# Binder edits at a helix-and-loop site of a DUF3768 protein

The site on the DUF3768 domain-containing protein from Cereibacter sphaeroides poses a mixed chemical problem. A largely hydrophobic helix lies beside a loop bearing aromatic rings and exposed backbone, so a binder must cover nonpolar surface without stranding polar groups. The binder here is a helical miniprotein of 78 residues.

Target sequence: MCDLMENPEAAEGDTALPALIAAQNDRFRATWGADFTVPGRIVLTPGVVALGYDVLVQIMVAIQSFADFTEANDPSGQHDFGAFFVIYGGEKVKLYWKIDLYDPAYAFATDDAADVTKTRRLLTVLLPSEY

Starting binder: SYEDFSVEEIARVLVELAKGIDAVAFLGLYYSIREGYEPEEAYREGVKQGLIRMTEEEFERFKRMFREAVEAVEKAAQ

Modelled complex:
């Protein structure tokens, strides 16, 4: 008896937290960090910098508009990784973006991912070879 | 006004004017202004949270380049 009624919220509550984190990650990514109520940083790896700044606008547009989340590519439901393409020298080049969640000093993982006062997003744009 | 033009139109001119100097920070600052922050507020808050790595001298240069970019896009639209 008690077990059947004990934790319906616990069995279902695990999806509410990922969805809140996903909404915050989406806001940070879609605004390119410009909404300071979801604070964070954006970095390009050396391999991405080497492509040159001519592709930077393509990168920003693709990341801000990214919506291709599936169970296969986003198993956590947190919207914290994506693959996309840019055109460089007439050729498609595959890139990744990812969001990692840190404490405000960017020193350790956050203690409370959904609390924006305790969390800083680090969005990294990288080549697949740099993953 | 810059709001009359697409983000991409102005961003491309900004990247050209920046000539590779910390273009990520310049575009980040531009997007904060499009979000509705005053330039000085966007600069100080962006530096505080680590979004924008820009000296005060670079920020003054950004303000001039942003005005130039808007003017260039406006002229091209005529």
């Amino acid at each position: 008896m008690c077990d059947l009624m004990e934790n319906p919220e616990a069995a279902e509550g695990d999806t509410a937290l990922p969805a809140l984190i996903a909404a915050q990650n989406d806001r940070f990514r879609a605004t390119w960090g410009a909404d300071f109520t979801v604070p964070g940083r954006i970095v390009l790896t050396p391999g991405v910098v080497a492509l040159g700044y001519d592709v930077l606008v393509q990168i920003m547009v693709a990341i801000q508009s990214f919506a291709d989340f599936t169970e296969a590519n986003d198993p956590s439901g947190q919207h914290d990784f994506g693959a996309f393409f840019v055109i460089y020298g007439g050729e498609k080049v595959k890139l990744y973006w990812k969001i990692d969640l840190y404490d405000p000093a960017y020193a350790f993982a956050t203690d409370d991912a959904a609390d924006v006062t305790k969390t800083r997003r680090l969005l990294t744009v990288l080549l697949p070879s740099e993953y | 006004s810059y709001e009359d033009f697409s983000v991409e139109e102005i961003a491309r001119v900004l990247v050209e004017l920046a000539k590779g100097i910390d273009a990520v920070a310049f575009l980040g600052l531009y997007y904060s202004i499009r979000e509705g922050y005053e330039p000085e507020e966007a600069y100080r808050e962006g530096v505080k949270q680590g979004l924008i790595r820009m000296t005060e001298e670079e920020f003054e240069r950004f303000k001039r380049m942003f005005r130039e970019a808007v003017e260039a896009v406006e002229k091209a639209a005529q």

All structures and binding effects are computed, not measured. Each step edits the incumbent, the best design so far, which stays in place unless a variant surpasses it.

## Binder helix 2 and its neighbors

When Y31L+A42L+Q49I is introduced into the starting binder, predicted binding declines sharply. Binder Tyr31 lies against target Trp32 and Met60 and hydrogen-bonds to Gln64, while binder Gln49 bonds to the target's Gly40 backbone. Aliphatic side chains cannot make these bonds, but the variant has no reliable pose to confirm that explanation.

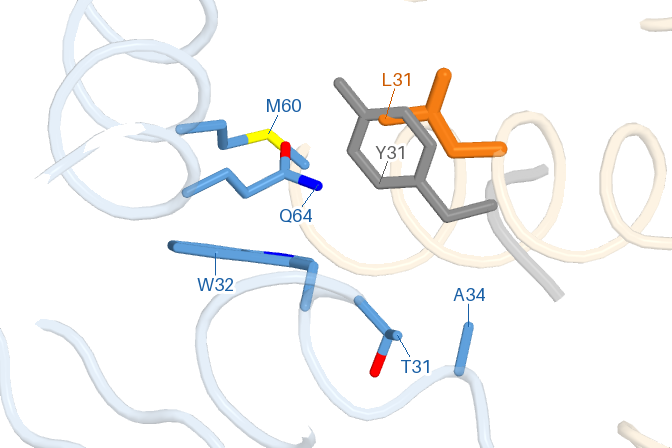
Y31L overlaid on the earlier pose near target Trp32, Met60 and Gln64, with the old side chain gray, the new one orange and target residues blue. Each close-up shows one of several predicted models, with close polar atoms joined by dashes; the discussion ignores those that don't recur across predictions.

Swap in R12N+E35D and the design ends up a much weaker binder in the model. Binder Arg12 rests on target Val57, and binder Glu35 forms a salt bridge with target Arg27. The shorter replacements may not reach these partners, though no dependable complex emerges.

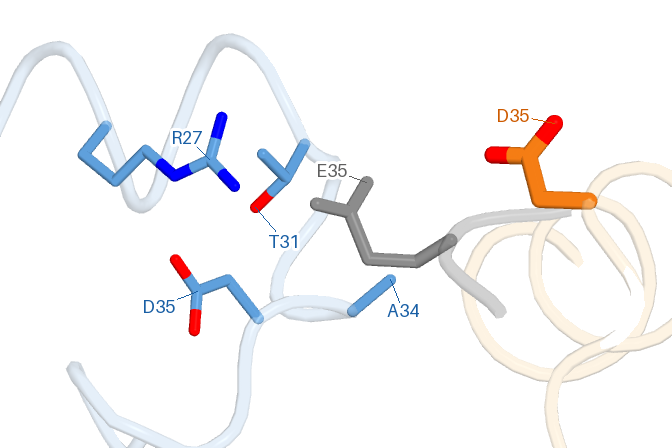
E35D overlaid on the earlier pose near target Arg27 and Asp35.

Of the incumbent and the E8Y+G20R+E45D variant, the better predicted binder is the incumbent, by far. Binder Glu8, Gly20 and Glu45 sit by target Val61, Tyr53 and Phe36, respectively. With edits so scattered and the variant's placement uncertain, the cause is unresolved.

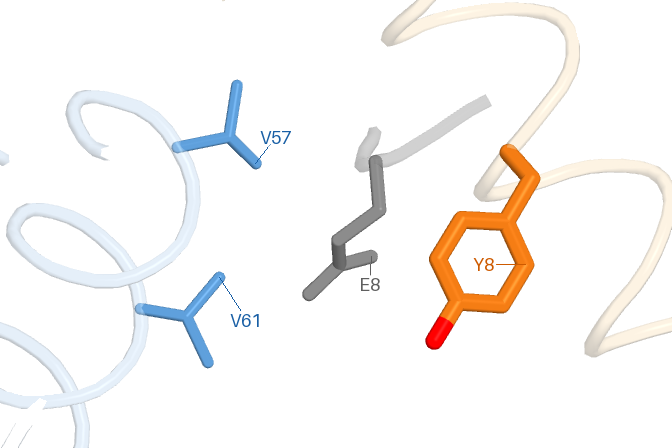
E8Y overlaid on the earlier pose near target Val57 and Val61.

If the binder is given V7I+M65I, it is predicted to bind better, and both edits carry forward. Neither position, in helices 1 and 4, touches the target consistently before or after this step. Contacts do not explain the gain, although better internal packing is possible.

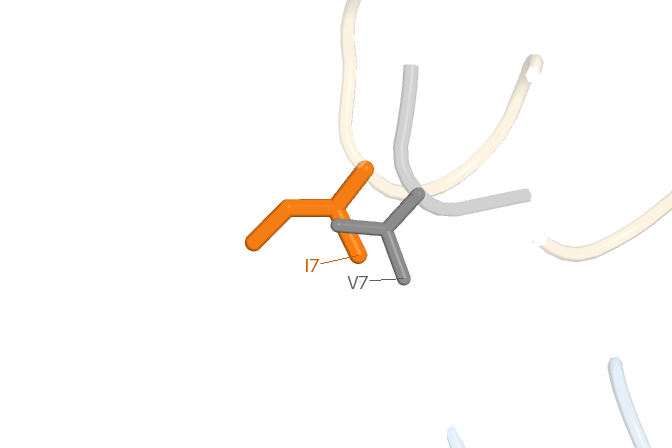
V7I, with no target residue close enough to draw.

## Around the target's Phe36 loop

Relative to the incumbent, L51Q is predicted to disfavor complex formation. Leu51, in a binder loop, lies against target Gly33; glutamine instead hydrogen-bonds to that residue's backbone and touches target Phe36. The new bond may not repay the cost of desolvating an amide in this background.

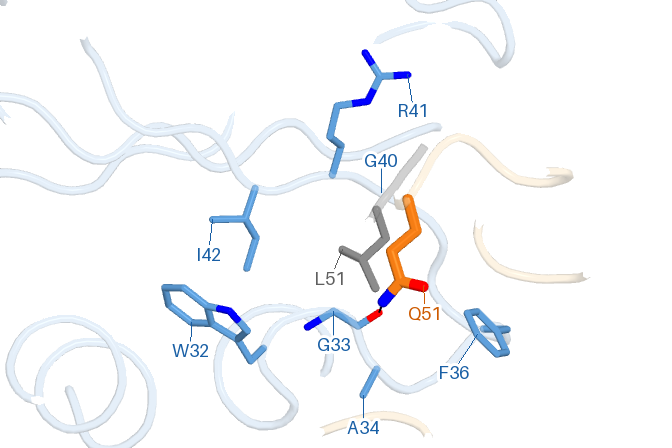
L51Q beside target Gly33, Phe36 and Ile42.

When E41A is introduced, modelled binding declines steeply. Glu41, in binder helix 3, only grazes target Phe36, yet its replacement shifts the pose, and binder Ser32 and Tyr37 lose their hydrogen bonds to the target loop's backbone. Glu41 may therefore support the interface indirectly.

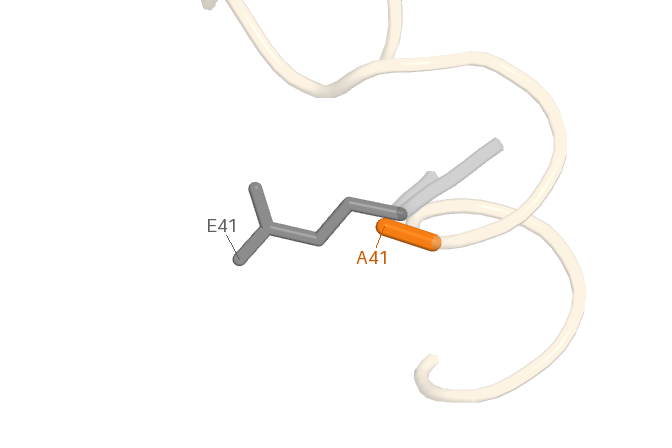
E41A, with no target residue near enough to show.

Swap in E8L+Y37T and the expected result is a far weaker binder, with no trustworthy pose. Binder Glu8 hardly reaches target Val61, whereas the binder's loop residue Tyr37 both contacts target Phe36 and bonds to its backbone. Threonine is probably too short for both jobs, but its effect is not isolated.

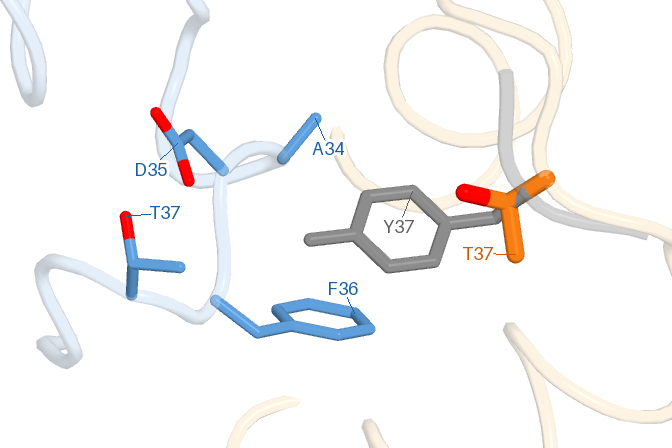
Y37T near target Asp35 and Phe36.

Between the incumbent and E8I+G46W+Q49F, the prediction strongly favors the incumbent. In binder helix 3, Gly46 skims target Phe36, while Gln49 meets target Phe36 and Pro39. Two added aromatic side chains could crowd this loop, although the variant cannot be placed with confidence.

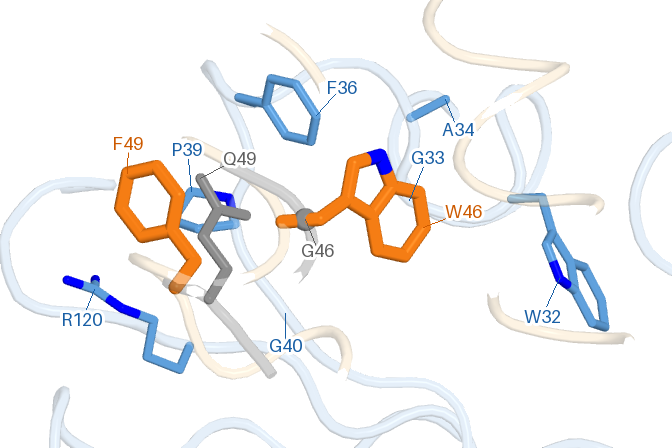
Q49F and G46W near target Ala34, Phe36 and Pro39.

Given G46Y alone, the binder is predicted to bind much worse. The tyrosine reaches target Ala34 and Phe36, but binder Gln49 leaves Phe36, and binder Leu51 moves from target Gly33 to Gly40 and Arg41. The rigid ring appears to gain its contacts by displacing its neighbors.

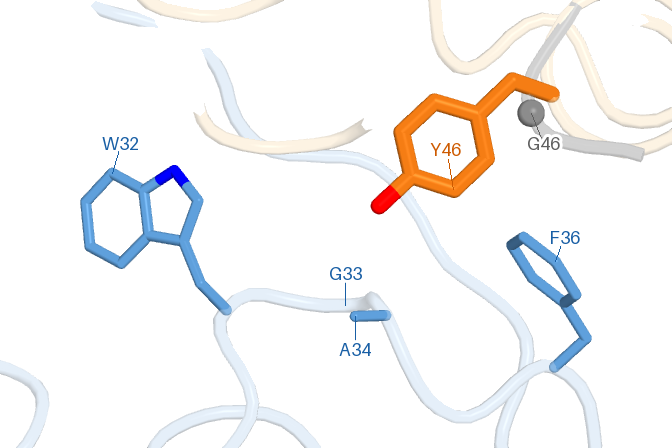
G46Y beside target Ala34 and Phe36.

## Binder helices 1 and 2

Relative to the incumbent, E8Q+V15T+E35T strongly disfavors the computed complex, leaving no credible pose. Threonine adds a hydroxyl where binder Val15 meets the nonpolar target Val57, and at binder position 35 it removes the charge paired with target Arg27. Either could contribute.

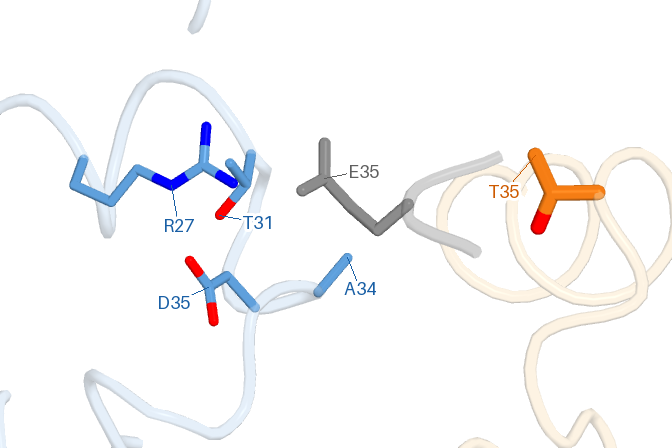
E35T overlaid on the earlier pose near target Arg27 and Ala34.

When E8Q+Y31D+E35K is introduced, predicted binding falls markedly. Binder Asp31 retains the bond to target Gln64 but loses Trp32, and binder Lys35 trades the salt bridge for a bond to the target's Ala30 backbone. The pose shifts and other bonds to the target loop disappear, perhaps partly because target Arg27 repels lysine.

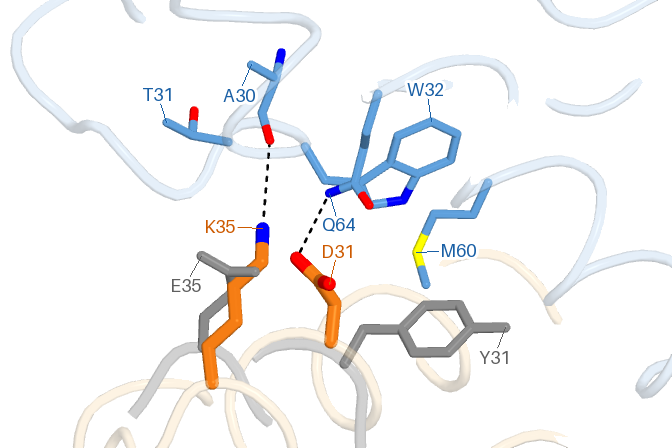
Y31D and E35K near target Ala30, Trp32 and Gln64, with the old binder overlaid on the new pose.

Swap in R12E+E56P+F66L and the modelled binder ends up far weaker, without a settled pose. R12E reverses a charge beside target Val57, while the helix 4 edits lie off the interface and might disturb the fold. Their effects cannot be separated.

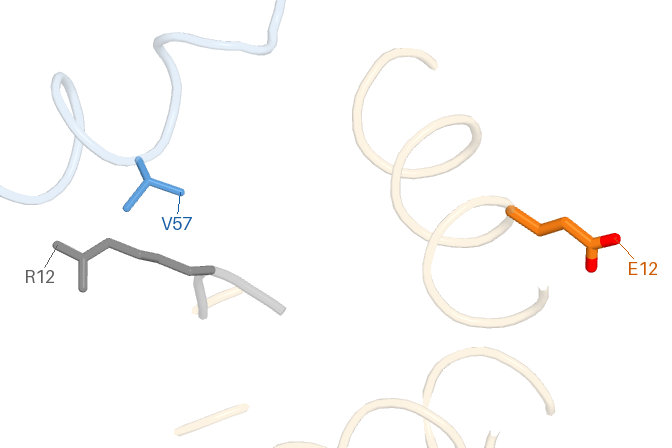
R12E overlaid on the earlier pose beside target Val57.

Of the incumbent and the Y31N variant, the better predicted binder is the variant, which takes over. Asparagine keeps the contact with target Trp32 and the bond to Gln64 while giving up Met60. Binder Glu8 and Ala11 settle onto target Val61 and Val57, suggesting that a compact, neutral side chain lets helix 1 sit closer.

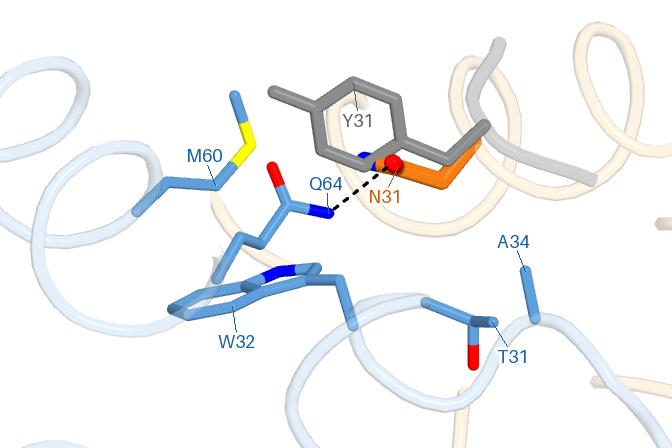
Y31N near target Trp32, Met60 and Gln64.

If the binder is given S32R+E45D, it is expected to bind worse. Both positions still touch target Phe36, and binder Arg32 adds a bond to the target's Gly33 backbone. However, binder Leu51 slides off target Gly33 and Ile42, and binder Gln49 loses target Pro39, a rearrangement that may outweigh the added contacts.

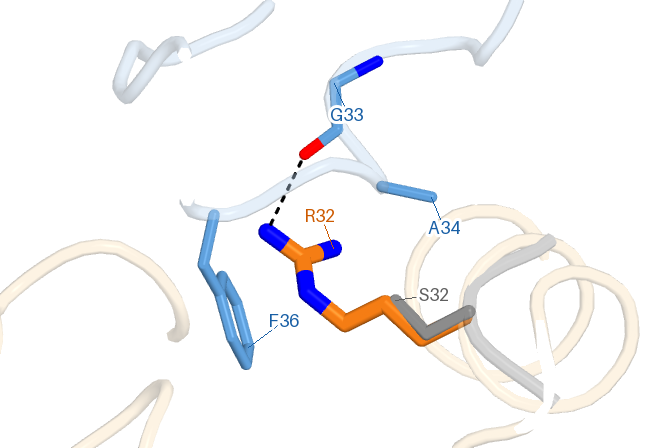
S32R beside target Gly33, Ala34 and Phe36.

Relative to the incumbent, V15M+A23V+E35D is expected to disfavor binding heavily. Binder Val15 and Ala23 both lie against target Tyr53, where larger groups may crowd, and aspartate again shortens the reach toward target Arg27. No reliable pose distinguishes these explanations.

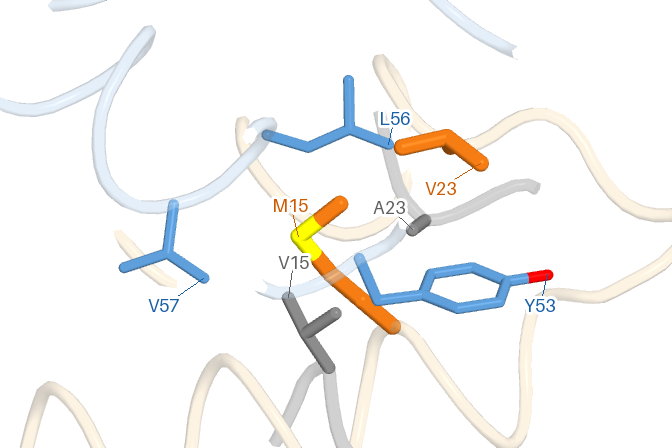
V15M and A23V near target Tyr53, Leu56 and Val57.

## From the Trp32 patch to the loop rim

When E3K+V24L+L51Q is introduced, computed binding improves, and all three edits are kept. Binder Lys3 makes no lasting contact, while Leu24 in helix 2 newly reaches target Trp32. Binder Gln51 bonds to the backbones of both target Gly33 and Gly40. Since L51Q alone lost earlier, either its new surroundings suit it better or the other edits offset its cost.

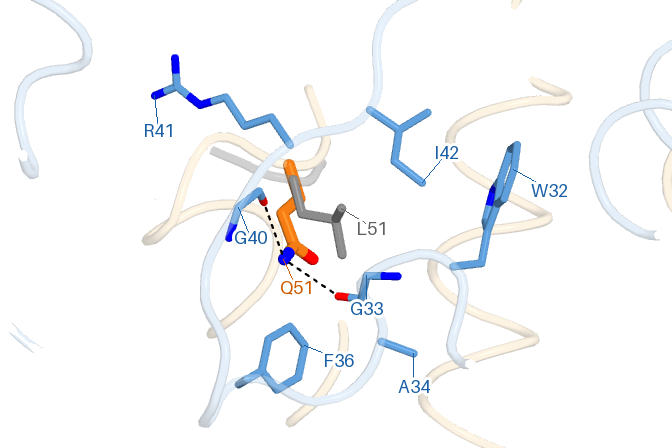
L51Q beside target Gly33, Phe36 and Gly40.

Swap in F26V+S32G+G46M and the design ends up a stronger predicted binder, becoming the incumbent. Binder Met46 covers target Ala34 and Phe36, although binder positions 32 and 37 lose their hydrogen bonds to that loop. Position 26 stays off the interface. Flexible methionine may fit where tyrosine did not, possibly using room freed by Gly32, but no edit earns sole credit.

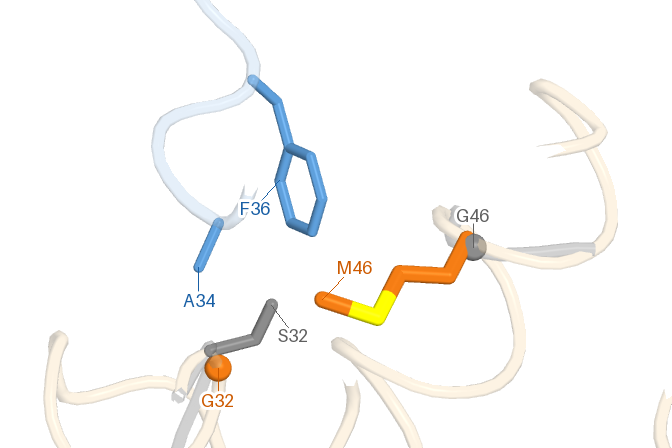
S32G and G46M beside target Ala34 and Phe36.

Between the incumbent and K19R+A23I+M46F, the better modelled binder is the incumbent. Arg19, in a binder loop, loses the hydrogen bond that lysine made to target Tyr53. Binder Ile23 gains contact with target Tyr53 and Leu56, and binder Phe46 with target Gly33, so added packing does not ensure a gain.

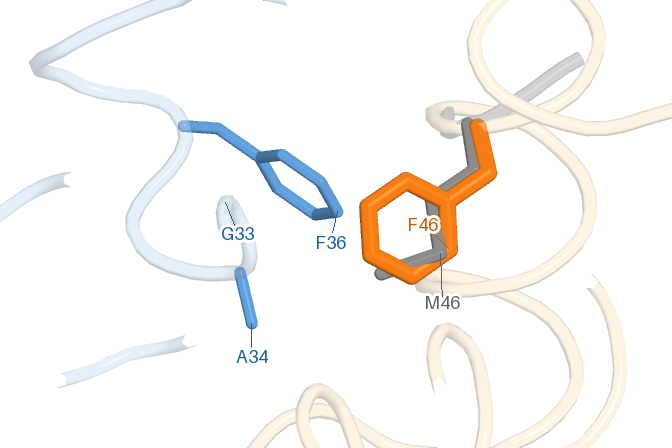
M46F beside target Gly33, Ala34 and Phe36.

## The whole interface

The best design carries E3K+V7I+V24L+F26V+Y31N+S32G+G46M+L51Q+M65I. Its interface is confidently modelled, and it is predicted to bind far better than the start.

Final binder: SYKDFSIEEIARVLVELAKGIDALAVLGLYNGIREGYEPEEAYREMVKQGQIRMTEEEFERFKRIFREAVEAVEKAAQ

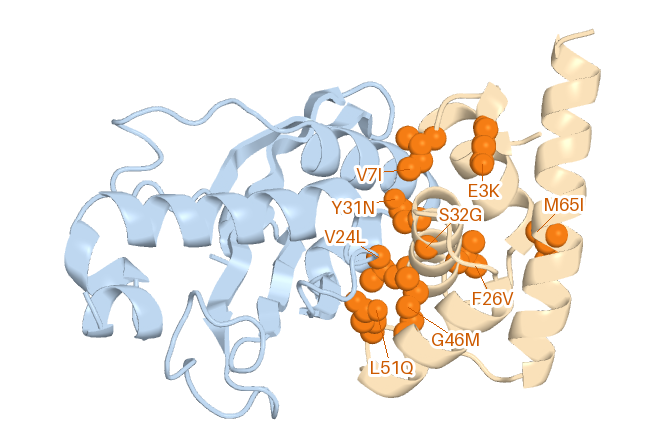
The final complex, with the target pale blue, the binder pale orange and side chains that differ from the start as orange spheres.

The predictions favor a binder with aliphatic side chains along the target's hydrophobic helix. Binder Ile7, Ala11, Val15 and Leu27 cover target Tyr53, Leu56, Val57 and Met60, while binder Leu24 meets target Trp32, Ile42 and Leu44. Polar partners border this patch: binder Lys19 for target Tyr53, a small neutral amide at binder position 31 for target Gln64, and binder Glu35 for target Arg27. At the target loop, binder Tyr37, Glu45 and a flexible Met46 surround Phe36, and binder Gln51, favored only in combination, engages the backbone.

The predictions argue against aromatic rings at binder position 46 and against trimming Glu41 to alanine, despite its slight direct contact. Every variant replacing binder Glu8, Arg12, Glu35 or Gln49 also fares far worse, though always alongside other edits, so keeping these residues is prudent rather than shown to be necessary.